Scientist: The target is a putative lactoylglutathione lyase from Gallaecimonas pentaromativorans, and the chain shown may be only one domain of it. The binder is a nanobody of 125 residues. Both are numbered straight along the chain, not by an antibody scheme.
Target sequence: MKTQTMVLFYVNDCAKSQALYQALLARPAAQHSTDFAMFALDGGSFVALKSRQSVLPETLPAAGAAELVLLVGDISDVNRSFEHWRELGLRITQQPQAMPFGYTFVAEDFDGHLLRVCCPAK
Starting nanobody: QVQLVESGGGSVQAGGSLRLSCAASGTISSFYGVGWFRQAPGKEREGVAALHRKLNYDYYADSVKGRFTVSLDNAKNTVYLQMNSLKPEDTALYYCAATEKKSLRTLDPDKYTYWGQGTQVTVSA

Computed backbone of the complex, before any changes:
């Protein structure tokens, strides 16, 4: 079975979150409506935003139990993304630093979804 | 040195409209966030409407969505709040505020550094 991957985040305000993700990914949504926005990622996967109010049953768990990880090719890409996302106002939950698996930072969106940018260790 | 001066407050009957203005000294375009807050007697100050300058996105409290509009005139260095369909619950002292702090929480008063003196809005039933 061939599949294509989409990670779906539930958000309180889809238009607001769409504006944020357009800025932090530096690209417009590939598909969107009043309660949904989908962004193409490099490599053929997607991240999407869906209004919590339009999902049944209502999702109760808060964000923060998972991360979207963007893997990048070098440390300069991590630092560039960090400065860009910090300027957009995302809360930095982990400052850029070397970890056993790579050089990385974590940021948090409007709804508490965790976004990591990581340059893997070689 | 940043000064913010509100005007346009007053008394109006329910269902009416008012437009608040906030004139800024200095360079309002350099602020990360600018917006409007209010405080009714005996209540905490709450965010009403604000502009996120990096995202160019307008934020509104749920209680005012669809009725209030925030806008910015960069040339006049002035922030506006258009208030339509006013309700008695909207009665409060309204403050203009600005911040250089980077945050997604643009309706959180704790994120704002510069504050005006306030202008009173009174909505009668």
């Amino acid at each position: 079975m061939k599949t294509q991957t989409m990670v779906l985040f539930y958000v309180n305000d889809c238009a607001k979150s769409q504006a944020l993700y357009q800025a932090l990914l530096a690209r417009p949504a590939a598909q969107h409506s009043t309660d949904f926005a989908m962004f193409a990622l490099d490599g053929g996967s997607f991240v999407a935003l869906k209004s919590r109010q339009s999902v049944l049953p209502e999702t109760l768990p808060a964000a923060g139990a998972a991360e979207l990880v963007l893997l990048v090719g070098d440390i300069s890409d991590v630092n560039r993304s960090f400065e860009h996302w910090r300027e957009l106002g995302l809360r930095i939950t982990q400052q850029p630093q070397a970890m056993p698996f790579g050089y990385t930072f974590v940021a948090e969106d409007f709804d508490g979804h965790l976004l990591r940018v990581c340059c893997p260790a070689k | 040195q940043v000064q913010l001066v509100e005007s346009g407050g007053g008394s109006v009957q329910a269902g009416g409209s008012l437009r608040l203005s906030c004139a800024a000294s200095g360079t309002i375009s350099s602020f990360y966030g600018v917006g409007w807050f209010r405080q009714a007697p005996g209540k905490e100050r709450e965010g009403v409407a604000a502009l996120h300058r990096k995202l160019n996105y307008d934020y509104y409290a749920d209680s005012v969505k669809g009725r209030f509009t925030v806008s910015l005139d960069n040339a006049k260095n002035t922030v506006y709040l258009q208030m339509n369909s006013l309700k008695p619950e909207d009665t409060a002292l309204y403050y203009c505020a600005a911040t250089e702090k980077k945050s997604l929480r643009t309706l959180d008063p704790d994120k704002y550094t510069y504050w005006g003196q306030g202008t009173q809005v009174t909505v009668s039933a």
Where does the nanobody sit?

Colleague: On a mixed patch of the target. Helical residues Ala15, Lys16, Ala19, Leu20 and Ala23 offer a mostly greasy surface with one positive charge. Beside them lie Arg86, Glu87 and Leu88, then the loop residues Gly89 and Leu90, with Asp109 and Phe110 close by. All of this is computed: a structure prediction model's judgement of the interface decides each outcome, and no assay stands behind it.

Scientist: Start with p.Leu55Gly + p.Ser103Ala. Leu55, in CDR2, packs against the target's Leu20, while Ser103, in CDR3, only grazes Gly89. When you have a moment, I would like to know how this variant compares with the baseline in its affinity for the target.

Colleague: It is predicted to fall far short, so the starting design remains the baseline. The model finds no pose it trusts, which leaves no new contacts to read. Glycine has no side chain to cover Leu20, a likely reason, though the pair is not separated.

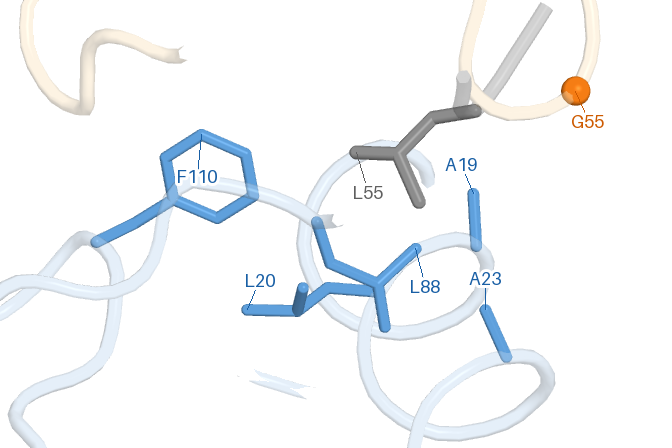
Close-up of p.Leu55Gly laid onto the earlier pose, with the old side chain in gray, the new one in orange and the target's Ala19, Leu20, Ala23, Leu88 and Phe110 in blue. Only one of the repeated predictions is pictured each time, with dashes for its possible hydrogen bonds; only those that persist from model to model count as bonds in the text.

Scientist: Next is p.Tyr32Phe + p.Tyr59Asp. Tyr32, in CDR1, packs on the target's Glu87, and its side chain hydrogen-bonds to the backbone of Glu87, Leu88 and Gly89. Tyr59, in CDR2, packs on Lys16 and Phe110. Is binding to the target enhanced?

Colleague: Yes, greatly enhanced, by prediction, and this variant becomes the baseline. Phe32 gives up the hydrogen bonds and packs on Leu88 and Gly89, while Asp59 forms a salt bridge with Lys16. That pairing of opposite charges probably helps, but the two substitutions arrive together. Elsewhere, the binder's His52 now packs on Leu88, and Lys54 loses its salt bridge with Glu87.

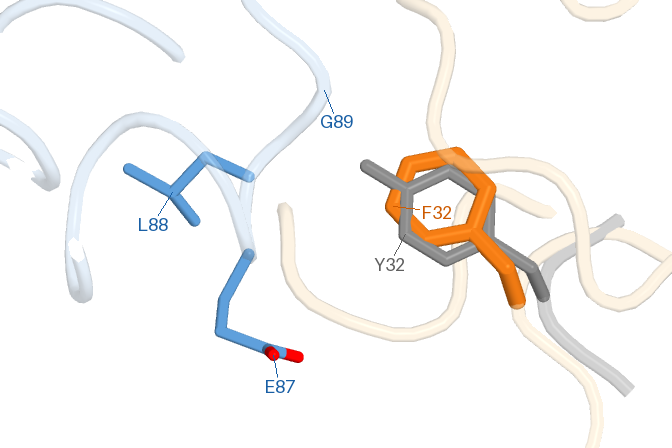
Close-up of p.Tyr32Phe with the target's Glu87, Leu88 and Gly89.

Scientist: Now p.Tyr57Phe + p.Asp58Pro, both in CDR2. Tyr57 packs on the target's Ala15, Lys16 and Ala19 and hydrogen-bonds to Asp13. Asp58 has no steady contact. Does this variant weaken or strengthen the association with the target?

Colleague: It is expected to strengthen it, and it becomes the baseline. Phe57 keeps the packing on Ala15, Lys16 and Ala19 but loses the hydrogen bond, and Pro58 still touches nothing steadily. The contacts show a loss and no gain, so they don't explain the improvement.

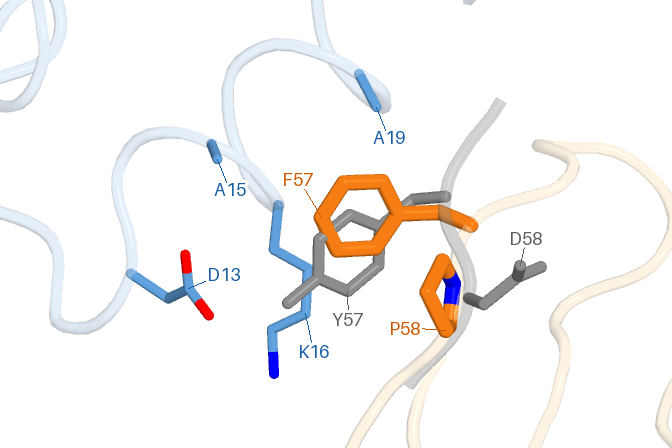
Close-up of p.Tyr57Phe + p.Asp58Pro with the target's Asp13, Ala15, Lys16 and Ala19.

Scientist: Consider p.Phe32Tyr + p.Leu55Met. Phe32 packs on the target's Leu88 and Gly89, and Leu55 packs on Leu20. Report the expected binding outcome relative to the baseline.

Colleague: Likely much impaired, so the baseline stays. Tyr32 shifts its packing to Glu87, and Met55 reaches both Leu20 and Phe110. Methionine gains a contact, so contact count alone doesn't account for the drop. One inference is that the more polar tyrosine suits the spot by Leu88 less well than phenylalanine.

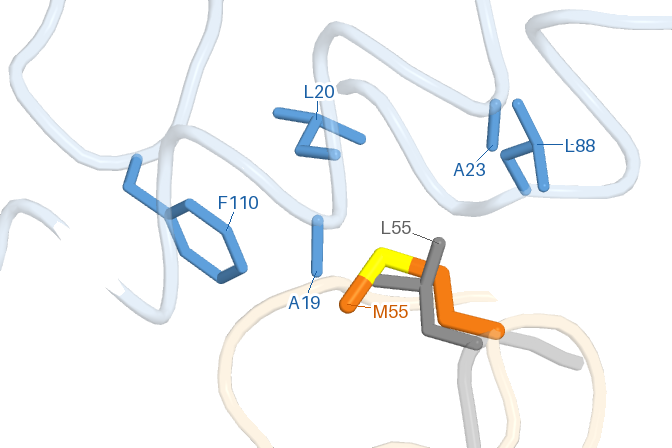
Close-up of p.Leu55Met with the target's Ala19, Leu20, Ala23, Leu88 and Phe110.

Scientist: Suppose I introduce p.Phe32Ile + p.Leu55Gly + p.Phe57Lys + p.Asp59Glu. Phe32 covers the target's Leu88 and Gly89, Leu55 covers Leu20, Phe57 lies on Ala15, Lys16 and Ala19, and Asp59 packs on Lys16 and forms a salt bridge with it. What happens to binding?

Colleague: Predicted binding decreases sharply, and the baseline is unchanged. No dependable pose emerges, so the new side chains can't be placed. Lys57 would bring a positive charge towards the target's own Lys16, which plausibly hurts, but four substitutions at once leave the blame open.

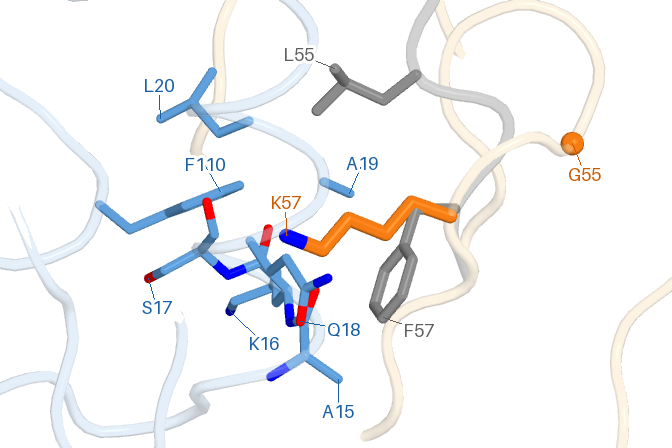
Close-up of p.Leu55Gly + p.Phe57Lys laid onto the earlier pose, with the target's Ala15, Lys16, Ser17, Gln18, Ala19, Leu20 and Phe110.

Scientist: Then p.Leu55Trp + p.Phe57Leu + p.Ser103Thr + p.Leu104Arg. Leu55 and Phe57 pack as before, and Ser103 grazes Gly89. Leu104, in CDR3, packs on the target's Leu20, Gly89, Leu90, Asp109 and Phe110, and its backbone hydrogen-bonds with that of Gly89. If these went into the binder, would the complex be more or less stable?

Colleague: Much less stable, according to the model, so the baseline holds. The interface is no longer placed with confidence. Arg104 swaps a greasy side chain for a long charged one where leucine meets Leu20, Leu90 and Phe110, a reasonable suspect among the four.

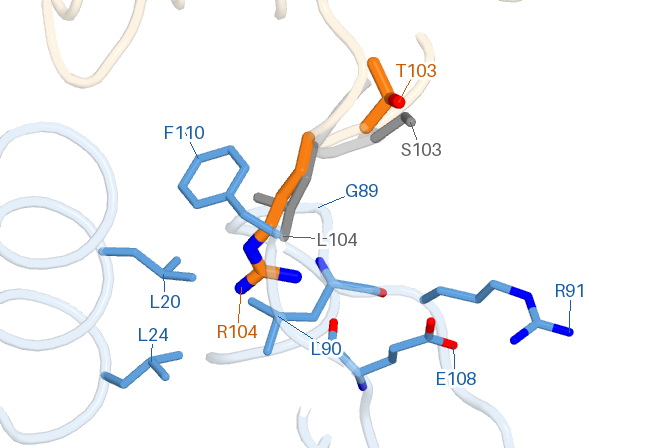
Close-up of p.Ser103Thr + p.Leu104Arg laid onto the earlier pose, with the target's Leu20, Leu24, Gly89, Leu90, Arg91, Glu108 and Phe110.

Scientist: Take p.Asp59Thr + p.Leu104Lys. Asp59 holds its salt bridge to the target's Lys16, and Leu104 keeps its wide contact with Leu20, Gly89, Leu90, Asp109 and Phe110. How does the variant compare with the baseline in affinity?

Colleague: It should fall far short of it, and the baseline stays. Again the model commits to no pose. Threonine has no charge to pair with Lys16, which may contribute, but the change at Leu104 can't be set aside.

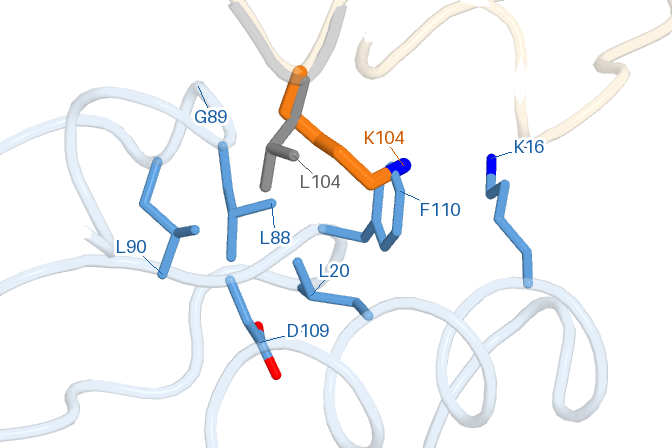
Close-up of p.Leu104Lys laid onto the earlier pose, with the target's Lys16, Leu20, Leu88, Gly89, Leu90, Asp109 and Phe110.

Scientist: Next, p.Leu55Ile + p.Lys102Tyr. Leu55 packs on the target's Leu20. Lys102, in CDR3, packs on Glu87 and forms a salt bridge with it, but also lies near the like-charged Arg86. Is binding enhanced?

Colleague: Yes, enhanced, by prediction, and this variant becomes the baseline. Ile55 now packs on Ala19, Leu20 and Phe110, and Tyr102 packs on Arg86 and Glu87. Replacing lysine removes the clash of like charges with Arg86, which may outweigh the lost salt bridge, though the gain belongs to the pair.

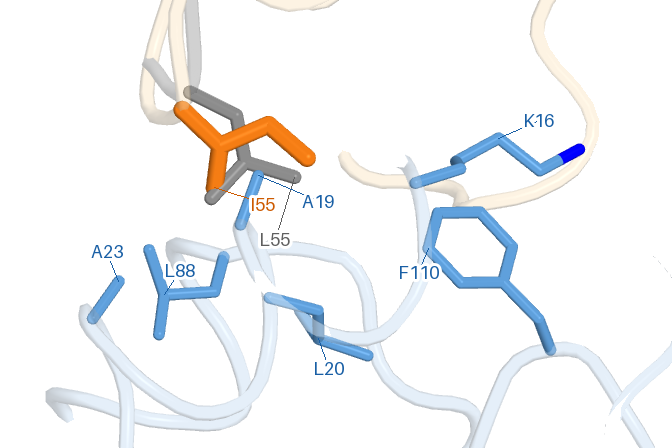
Close-up of p.Leu55Ile with the target's Lys16, Ala19, Leu20, Ala23, Leu88 and Phe110.

Scientist: What about p.Ile55Val + p.Leu104Ala? Ile55 covers the target's Ala19, Leu20 and Phe110, and Leu104 has the same broad contact as before. Does the variant weaken or strengthen the association?

Colleague: It is predicted to weaken it badly, so the baseline stands. The pose is lost. Both new side chains are smaller than the old ones, so less greasy surface would be covered, a likely cause that the pair can't assign to either position.

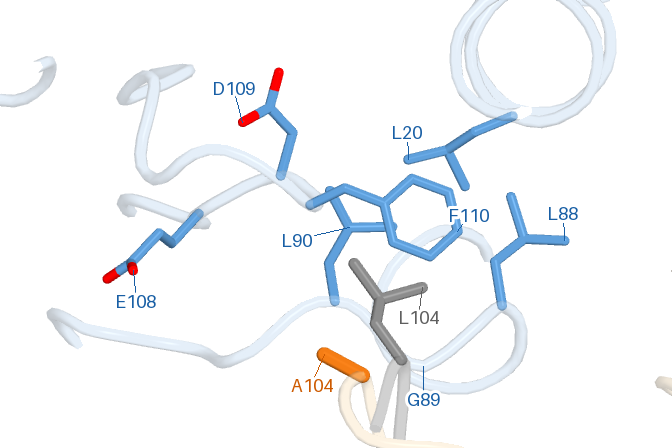
Close-up of p.Leu104Ala laid onto the earlier pose, with the target's Leu20, Leu88, Gly89, Leu90, Glu108, Asp109 and Phe110.

Scientist: And p.Ile55Val + p.Leu104Thr, with the same two residues making the same contacts at the outset? Report the expected outcome relative to the baseline.

Colleague: Likely impaired, and by a wide margin; the baseline is kept. No reliable interface forms in the model. Threonine is smaller and more polar than leucine, a poor match for Leu20, Leu90 and Phe110, I would infer. Val55 is present here too, so it remains a possible culprit.

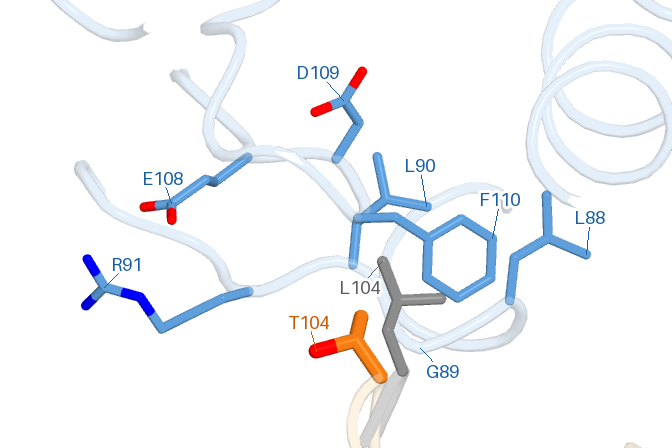
Close-up of p.Leu104Thr laid onto the earlier pose, with the target's Leu88, Gly89, Leu90, Arg91, Glu108, Asp109 and Phe110.

Scientist: Say I introduce p.His52Phe + p.Tyr102Asp. His52, in CDR2, packs on the target's Leu88, and its side chain hydrogen-bonds to that residue's backbone. Tyr102 packs on Arg86 and Glu87. What happens to binding?

Colleague: Binding is expected to drop steeply, and the baseline doesn't change. The model can't settle the complex. Phenylalanine can't replace histidine's side-chain hydrogen bond, which may matter, but the loss of Tyr102 is tangled up with it.

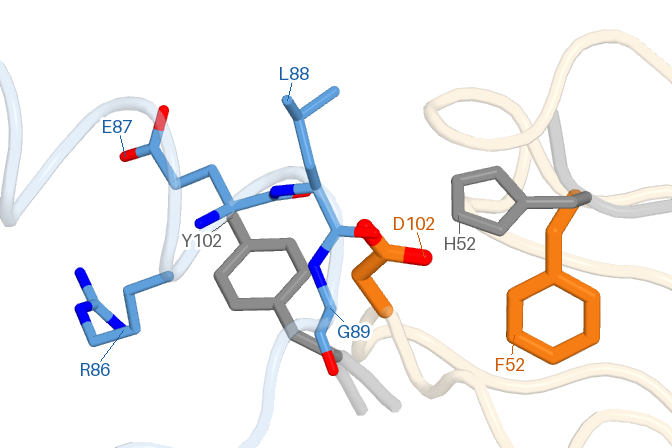
Close-up of p.His52Phe + p.Tyr102Asp laid onto the earlier pose, with the target's Arg86, Glu87, Leu88 and Gly89.

Scientist: If p.Phe57Tyr + p.Leu104Ile went in, would the complex be more or less stable? Phe57 packs on the target's Ala15, Lys16 and Ala19, and Leu104 on Leu20, Gly89, Leu90, Asp109 and Phe110, with its backbone bond to Gly89.

Colleague: Less stable, the model suggests, so the baseline remains. Oddly, Tyr57 and Ile104 keep every one of those contacts. Around them, the binder's Phe32 loses Gly89 and Ile55 loses Phe110, yet Lys54 gains packing on Leu88 and a salt bridge with Glu87, and Arg105 gains one with Glu108. That mixture doesn't explain the result.

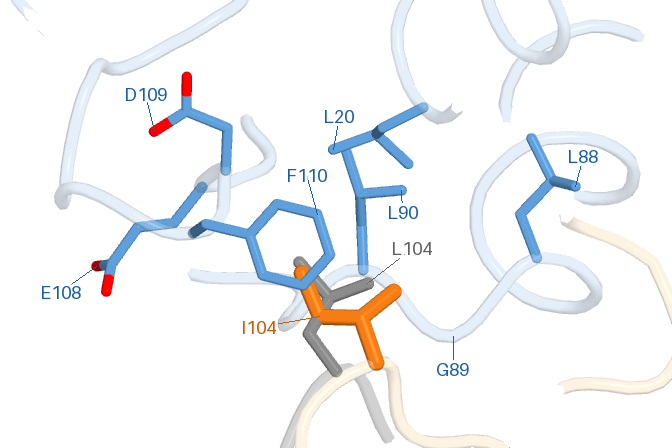
Close-up of p.Leu104Ile with the target's Leu20, Leu88, Gly89, Leu90, Glu108, Asp109 and Phe110.

Scientist: Now p.Arg53Gln + p.Phe57His + p.Thr106Val + p.Thr113Asp. Phe57 packs on the target's Ala15, Lys16 and Ala19. Arg53, in CDR2, and Thr106 and Thr113, in CDR3, have no steady contact. How does the variant compare with the baseline in affinity?

Colleague: It is predicted to outperform it, and it becomes the baseline. His57 packs on the same three residues, and the other three still touch nothing steadily. The contacts give no reason for the gain, and nothing shows which of the four matters.

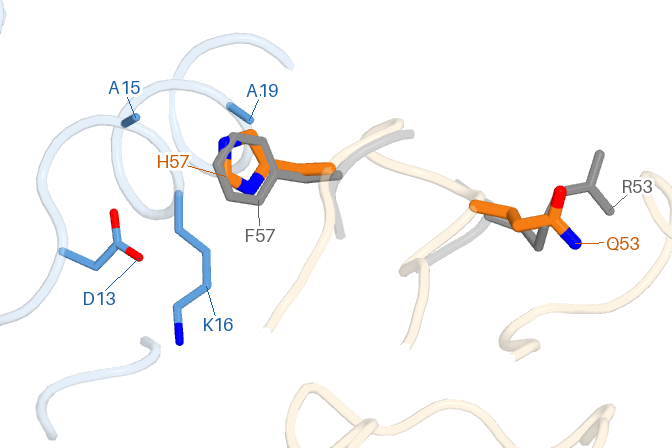
Close-up of p.Arg53Gln + p.Phe57His with the target's Asp13, Ala15, Lys16 and Ala19.

Scientist: Then p.Pro58Thr + p.Ser103Gly. Pro58 lightly brushes the target's Lys16, and Ser103 grazes Gly89. Is binding enhanced?

Colleague: No, heavily diminished, by prediction, and the baseline stays. Thr58 loses the brush with Lys16, Gly103 still grazes Gly89, and the binder's His57 no longer packs on Ala15. Those are small changes for so large a drop, so the contacts explain it only in part at best.

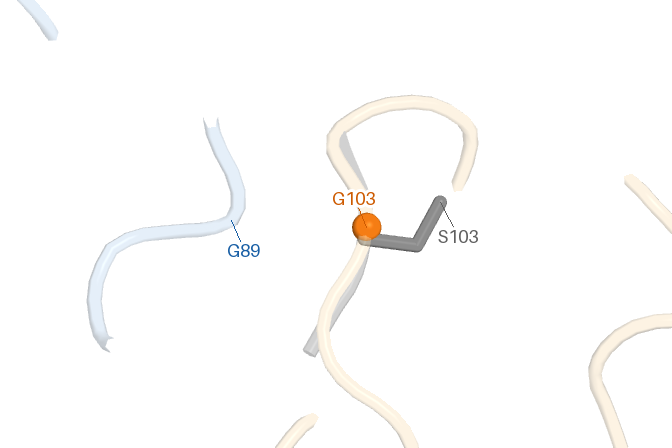
Close-up of p.Ser103Gly with the target's Gly89.

Scientist: And p.Pro58Asn + p.Ser103Asp, where the same two residues make the same slight contacts? Does the variant weaken or strengthen the association?

Colleague: It is expected to weaken it, though less drastically than a large drop, and the baseline is retained. Asn58 has no steady contact, and Asp103 still only grazes Gly89. So little changes at the interface that the cause stays unclear.

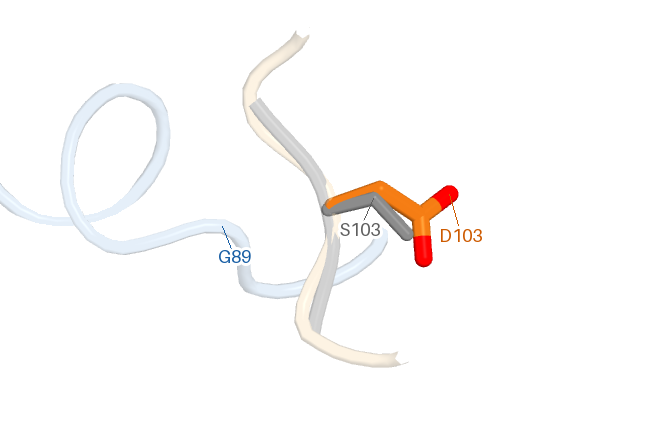
Close-up of p.Ser103Asp with the target's Gly89.

Scientist: Which design stands as the overall best?

Colleague: The one carrying p.Arg53Gln + p.Phe57His + p.Thr106Val + p.Thr113Asp on top of the earlier gains. It is predicted to be far better than the start.
Best design: QVQLVESGGGSVQAGGSLRLSCAASGTISSFFGVGWFRQAPGKEREGVAALHQKINHPDYADSVKGRFTVSLDNAKNTVYLQMNSLKPEDTALYYCAATEKYSLRVLDPDKYDYWGQGTQVTVSA

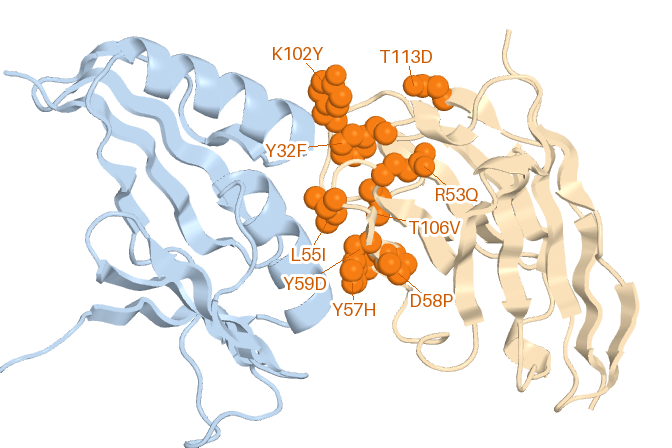
The whole final complex, with the target in pale blue, the binder in pale orange and the side chains that differ from the start as orange spheres.

Scientist: So what does this target want from a binder?

Colleague: The predictions favor greasy side chains over the Leu20, Leu90 and Phe110 area. Leucine at 104 is the firmest choice: arginine, lysine, alanine, threonine and even isoleucine all appear only in losing variants, though always with partners. At 55, isoleucine belongs to a winning pair, while glycine, methionine, tryptophan and valine appear only in losing ones.

Scientist: And around the charges and the edges?

Colleague: Aspartate at 59 suits Lys16; glutamate and threonine there both come with losses, again in company. At 57, phenylalanine and histidine each arrive with a gain, so a ring over Ala15, Lys16 and Ala19 looks useful, but a return to tyrosine sits in a losing pair, and so do lysine and leucine in larger sets. Near Glu87 to Gly89, the predictions favor phenylalanine at 32, histidine at 52 and tyrosine at 102, and give no support to aspartate at 102. Proline at 58 and serine at 103 are best left alone, although their contacts are too slight to say why. Most of these substitutions were judged in combination, so testing them singly is the natural way to firm up the lessons.